# A nanobody against a metal-binding protein from Eubacteriales

A proline, flanked in sequence by a tyrosine and an aspartate, presents its ring on the surface of a metal-binding protein from Eubacteriales. This target, possibly one domain of a larger protein, is paired here with a nanobody. All structures, and all gains, losses and ties, are computational estimates rather than measurements.

Target: MITLNFKKDGNDIKLKANICKNNILENYMDFNYFTGLCKDGCPHYNLSYTCPPNSPKFTDYTKHYEYSLVLAMYMDVDDNNSIETVHPYLRKVLSDLLIPLEEIFNGLLSDGGRCRYCERCTYIDNMPCRYPDKMRFSMEAMGIDLDKVCKDILNHSILWSKNSDSNYCTVLGSINFNGSFNENDFKQAILKLL

Starting nanobody: QVQLVESGGGLVQAGGSLRLSCAASESTFRLFAFGWFRQAPGPEREFVATISAFSDTTYYRNSVKGRFTISRDNAKNTVYLQMNNMKPEDTAVYYCAAGGIGNLQNAEYYAYWGQGTQVTVSS

Backbone model:
């Protein structure tokens, strides 16, 4: 398992990553249940091409890829760095890492949330997507249990609400890939991009 | 920009078969839905077949169901239309198109288009 600490824009960020077979990750999918949770709690449900109910099933998205590199990034949340500031920031840091990793490993990324290429998604206006080649989907939008994956694959607990003396924000993404790439191949690529 | 190039068109006798190919130049080929559309003499371009981006769910115009098959080969960045038991009414210019998610029977939902290939079915 990859474990890294780094500093960016004055923030201390922690990264965990691990390789897992996609046929293992499939056991964490309950498409109707987890996309149903998004319908009840996600402000972007049915508001973009990359959100439920428009998202594909994880099994369809990854059917040509045997492996995933699962990544979590997290950093502290406090009075000076609220969740409303930290979450969008971490989403961008994660996306900026995943995009070049996708190219290097000839893979397919799952981003930490909804597509952010357009300020207003054309889906809202019943118009075609402007950039269909840029569509990427998050594991949760594809019906994956993020809590269980993060705990079982990364040995990391996601905090969904304040519950202790310490708070942190976590974002999860992945690179789906094939071939004989190992943990050190990913670690060296990540270190070069950070 | 994605470039699409159709091939495999030509003359065929009624009842015969042709396979159209659509080669894509884009490395992100796996992210697209693909459609085949055709245009006979007249202003309207009609839907023939589509294959979705991820589930490979297929839809066909009713008049071609059971005779035509759309498929994709992600390793070759190529989409195919296998056309069997062809009829004179299948005569048209056939266009390959690439798009995302949405109403894939509607040509407006495809962002990239090939130049077309002529298919002629003689009786």

Numbering is sequential along each chain, not by an antibody scheme. The proline is target P132. Every swap is made in the nanobody, and each round is compared with the template, the best design so far.

## Round 1: F32Q

F32, in CDR1, rests against target P132 and D133. With glutamine there, the nanobody is predicted to bind worse. The variant has no reliable placement on the target, and the starting design may depend on that ring against the proline. Phenylalanine stays.

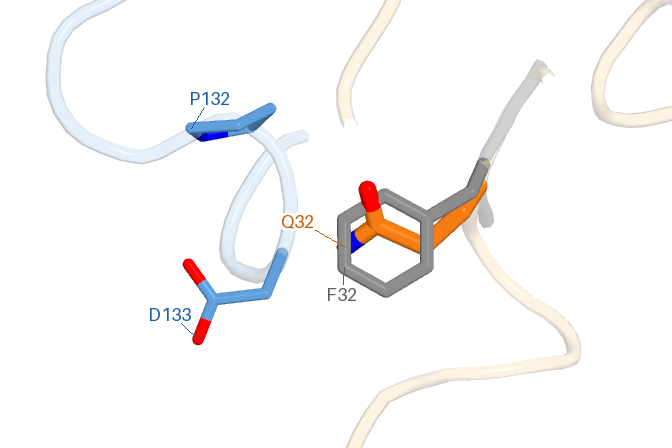
F32Q beside target P132 and D133, with the old side chain gray, the new one orange and target residues blue. Dashes in these pictures mark polar contacts in a single prediction; some don't hold up in repeat predictions, and the text doesn't count them.

## Round 2: Y109F

Y109, in CDR3, lies on target M127 and P128 and hydrogen-bonds to the backbone of N126. Removing its hydroxyl leaves predicted binding about the same. Phenylalanine keeps the packing without the hydrogen bond, suggesting that the ring does most of the work. The template is unchanged.

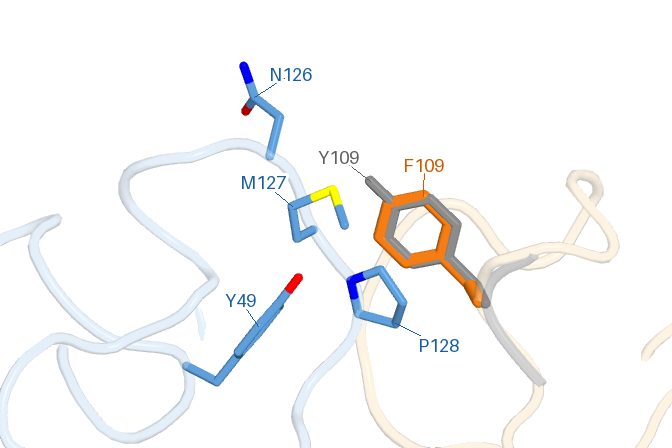
Y109F with target Y49, N126, M127 and P128.

## Round 3: Y109W

The same tyrosine, set against the target's N126–P128 loop, now becomes tryptophan. The swap is predicted to strengthen binding. The indole spreads over N126, M127 and P128 and hydrogen-bonds to target Y49. A broader aromatic face probably covers this loop more fully. W109 enters the template.

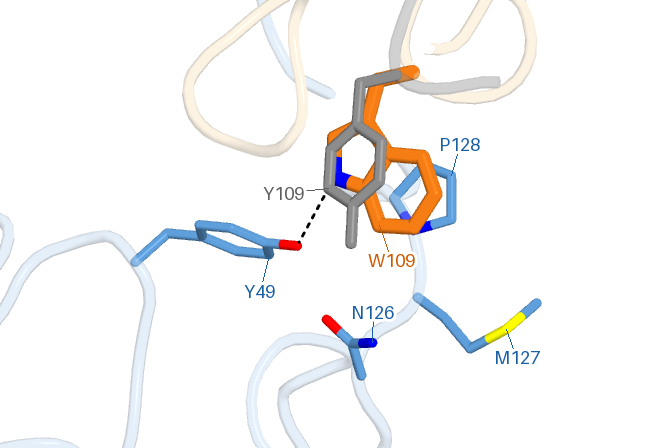
Y109W with target Y49, N126, M127 and P128.

## Round 4: F29I + F32Q

In CDR1, F29 has no lasting contact with the target, while F32 now leans on target D133. The pair is computed to be favorable and is carried forward.

I29 settles against target Y65 and L108. Q32 touches target P132 and M135 and hydrogen-bonds to the proline's backbone. Nanobody R30 gains a salt bridge to target E103, although nanobody L31 leaves L108 and I101 leaves F137. Since F32Q alone was unfavorable on an earlier template, its value appears to depend on its neighbors, perhaps through a reseating of CDR1.

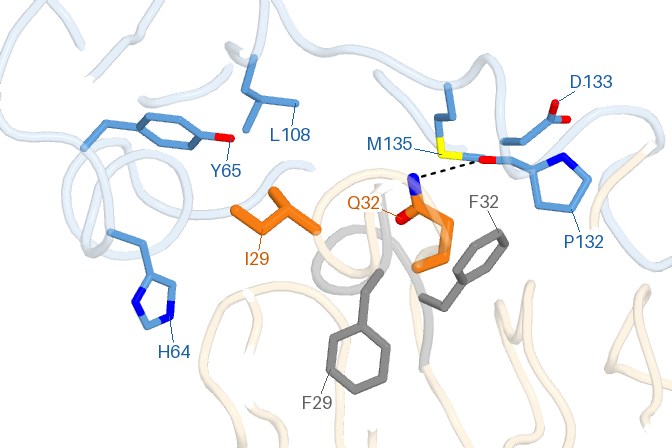
F29I + F32Q with target H64, Y65, L108, P132, D133 and M135.

## Round 5: I29D + S55G

I29 contacts target Y65 and L108, and S55, in CDR2, only grazes target D60 and K63. The resulting design is predicted to bind more tightly and becomes the template.

D29 trades nonpolar packing for hydrogen bonds to target H64 and Y65, both suitable partners for a carboxylate. G55 remains at the fringe, and nanobody F54 loses its backbone hydrogen bond to K63. This round cannot apportion the gain between the swaps.

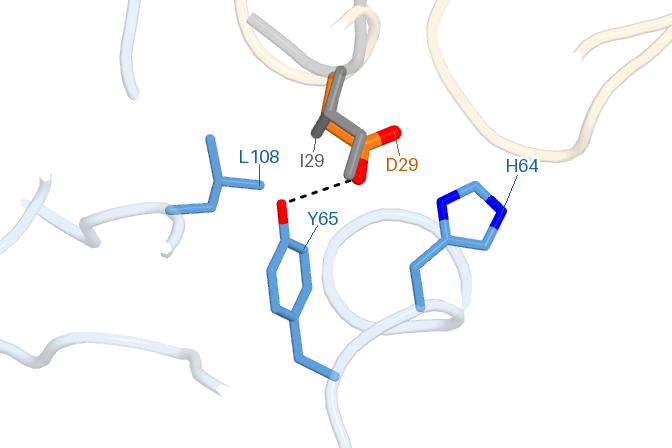
I29D with target H64, Y65 and L108.

## Round 6: G55S

G55 makes only glancing contact with target D60 and K63. Restoring serine is predicted to weaken binding greatly, and the variant finds no dependable orientation. The contacts do not explain this. Glycine may allow a backbone shape that matters once D29 is present, since earlier templates accommodated serine. G55 is retained.

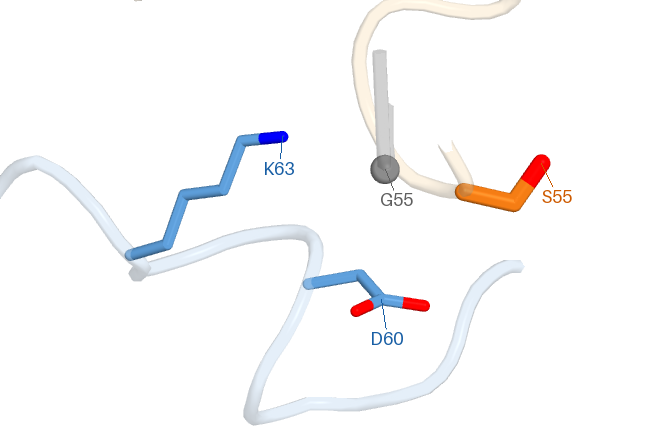
G55S near target D60 and K63.

## Round 7: Y112K

Y112, in CDR3, covers target P132 and D133 and hydrogen-bonds to the aspartate. The predicted effect of lysine is strongly negative, with the binding geometry left uncertain. Although lysine could pair with D133, its flexible chain is probably a poor substitute for a flat ring against proline. The template keeps Y112.

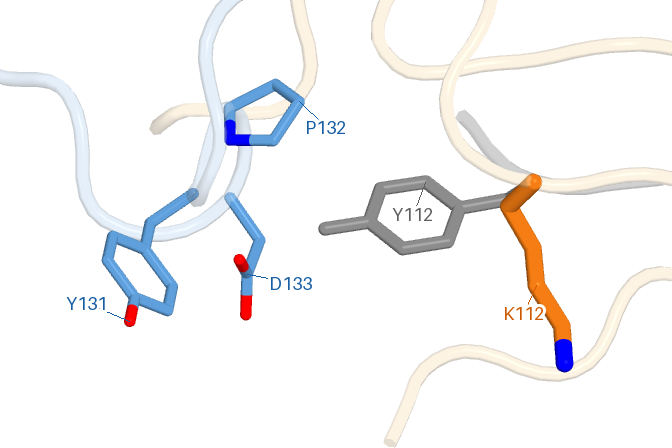
Y112K laid onto the earlier design's pose, with target Y131, P132 and D133.

## Round 8: D29S + G99A

D29 hydrogen-bonds to target H64 and Y65, and G99, in CDR3, just brushes target P132. This variant is predicted to bind far more weakly, so neither swap is kept.

S29 holds Y65 but releases H64, while A99 presses against P132. Nanobody D56 picks up a hydrogen bond to H64, but V2 leaves target D133 and R30 loses its bond to the target's E102 backbone. The shorter serine, crowding by the added methyl, or both could be responsible.

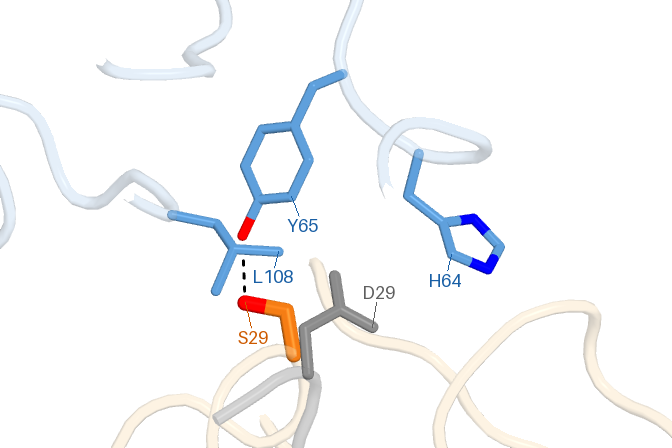
D29S with target H64, Y65 and L108.

## Round 9: I101V

I101, in CDR3, sits among target Y49, C129, P132 and M135. With valine, the nanobody is predicted to bind better. V101 keeps Y49, C129 and M135 but no longer reaches P132. The contacts offer no clear reason, though a smaller branched side chain may fit this hydrophobic patch with less strain. The template takes V101.

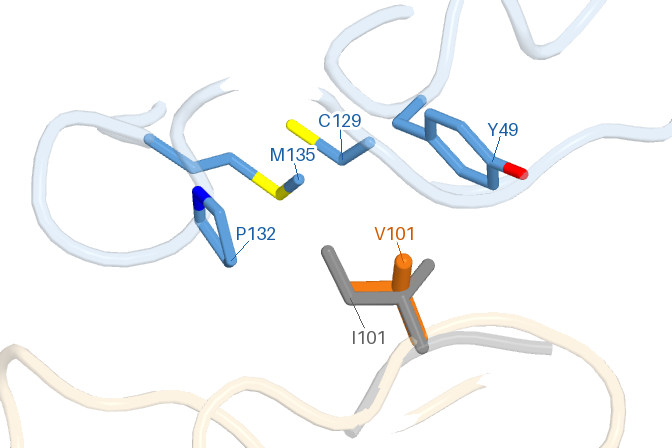
I101V with target Y49, C129, P132 and M135.

## Round 10: F54Y + G55I

F54, in CDR2, nestles against target P56, D60, Y61 and F137, while G55 skims D60 and K63. Together the swaps are computed to be highly unfavorable, and the template stands.

Y54 keeps the ring's partners and adds a backbone hydrogen bond to K63, and I55 meets D60. However, nanobody D29 loses its bond to target Y65, and framework R72 approaches the like-charged K63. Losing glycine is a plausible cause, given round 6, but the tyrosine's share is unknown.

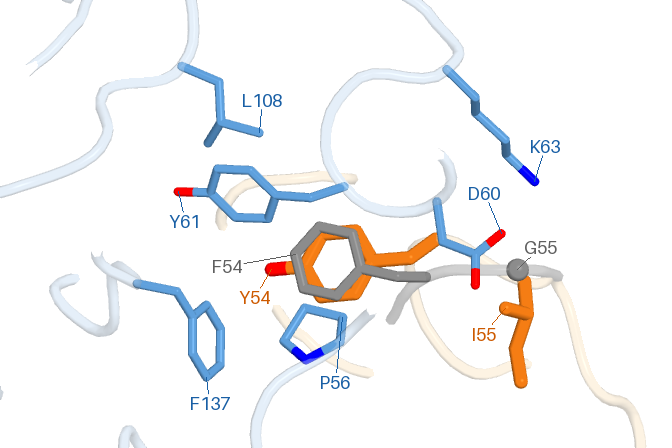
F54Y + G55I with target P56, D60, Y61, K63, L108 and F137.

## Round 11: Q32W + Y112I

Q32 hydrogen-bonds to the target backbone at P132 and M135, and Y112 lies over P132 and bonds to D133. The changed nanobody is predicted to bind much worse and is set aside.

W32 extends to target Y61 and F137 and keeps the P132 bond, but loses the one to M135. I112 hardly reaches the proline, and nanobody L31 and V101 part from target D133 and C129, respectively. The added bulk apparently cannot offset these losses, though neither swap is isolated.

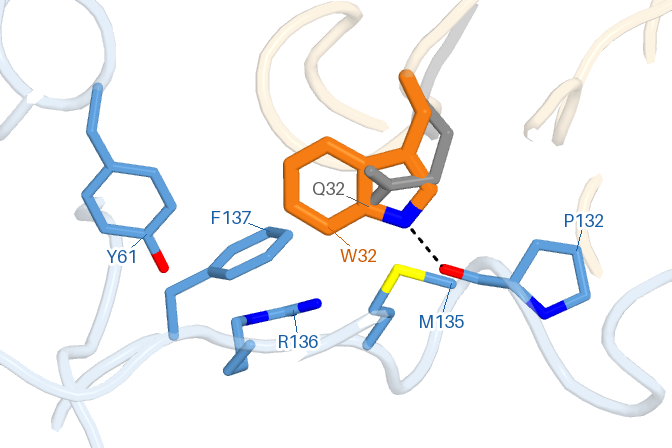
Q32W with target Y61, P132, M135, R136 and F137.

## Round 12: D56W + W109V

D56, in CDR2, forms a salt bridge with target K63, and W109 covers target N126, M127 and P128. The pair is predicted to weaken binding sharply, and no trustworthy complex emerges. Removing a charge pair and a broad aromatic contact at once could loosen separate parts of the interface. Both template residues remain.

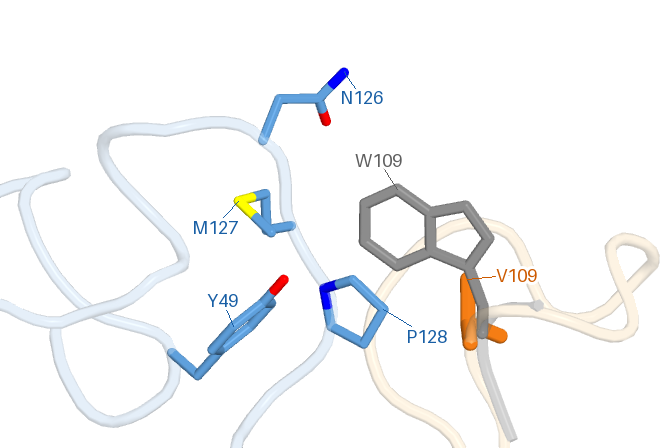
W109V laid onto the earlier design's pose, with target Y49, N126, M127 and P128.

## Round 13: R30H

R30, in CDR1, forms salt bridges with target E102 and E103 and hydrogen-bonds to the backbone of E102 and G107, despite lying close to the target's positive R136. Histidine has a large negative predicted effect.

H30 instead contacts target D133 and R136, bonding to the D133 backbone, and nanobody D29 loses its bond to target H64. Shorter and mostly uncharged, histidine probably cannot replace arginine at the glutamates. R30 stays.

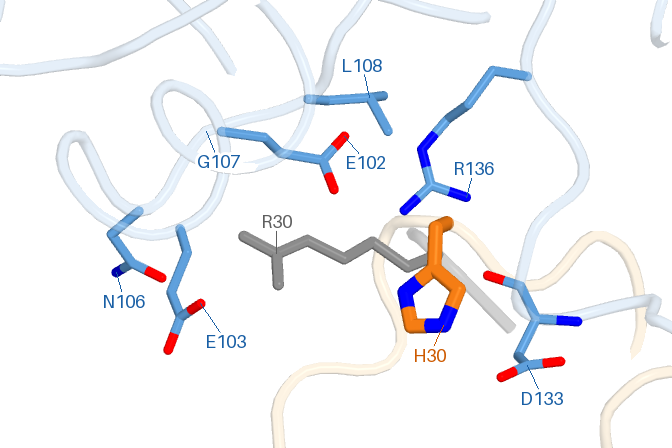
R30H with target E102, E103, N106, G107, L108, D133 and R136.

## Round 14: D29E

D29 is hydrogen-bonded to target H64 and Y65. Lengthened to glutamate, it gives a design predicted to bind more weakly. E29 touches both residues but bonds only to Y65. With charge unchanged, the extra methylene probably misplaces the carboxylate for H64. The template retains aspartate.

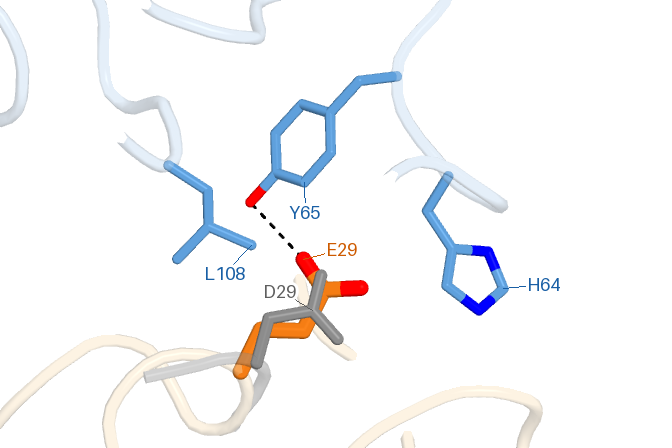
D29E with target H64, Y65 and L108.

## Round 15: G99R

G99 lies at the edge of contact with target P132. Arginine is computed to be very unfavorable, and the variant cannot be placed with confidence. There may be little room for a side chain here, which would also fit the alanine-containing variant in round 8. Glycine remains.

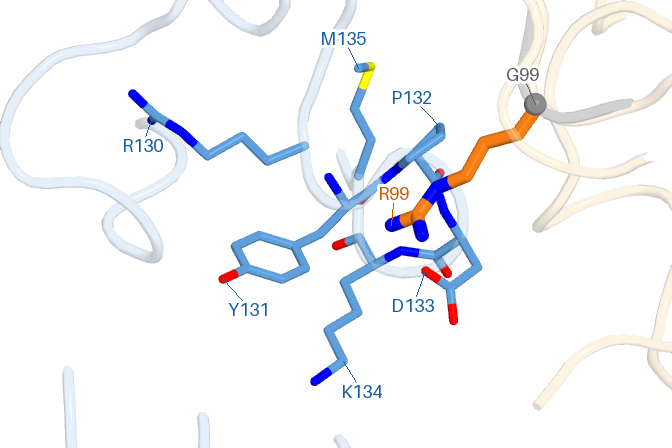
G99R laid onto the earlier design's pose, with target R130, Y131, P132, D133, K134 and M135.

## The final design

The best design is the template from round 9, carrying F29D + F32Q + S55G + I101V + Y109W. It is predicted to bind far better than the starting nanobody, and its interface is modelled with confidence.

Final nanobody: QVQLVESGGGLVQAGGSLRLSCAASESTDRLQAFGWFRQAPGPEREFVATISAFGDTTYYRNSVKGRFTISRDNAKNTVYLQMNNMKPEDTAVYYCAAGGVGNLQNAEWYAYWGQGTQVTVSS

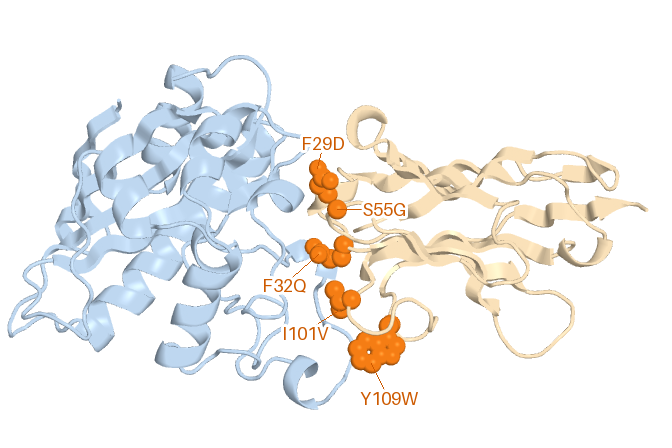
The whole final complex, with the target pale blue, the nanobody pale orange and side chains that differ from the start as orange spheres.

## What this target wants from a binder

Around target P132 and D133, the predictions favor tyrosine at nanobody position 112 and, with the remodelled CDR1, a backbone-bonding glutamine at 32. They prefer a broad aromatic at 109 over the target's N126–P128 loop, and a compact valine at 101 against Y49, C129 and M135. Nanobody F54 supplies a ring for the patch around target Y61 and F137, though it is never varied alone.

Among polar contacts, they favor arginine at 30 for target E102 and E103, and a short carboxylate at 29 for H64 and Y65. Nanobody D56 complements target K63, but its separate contribution is untested.

On this template, the predictions argue against replacing the glycines at 55 and 99, lengthening the acid at 29, or giving up R30 or the ring at 112. Added contact is not enough in itself, since several bulkier variants reach more of the target locally yet are predicted to bind worse.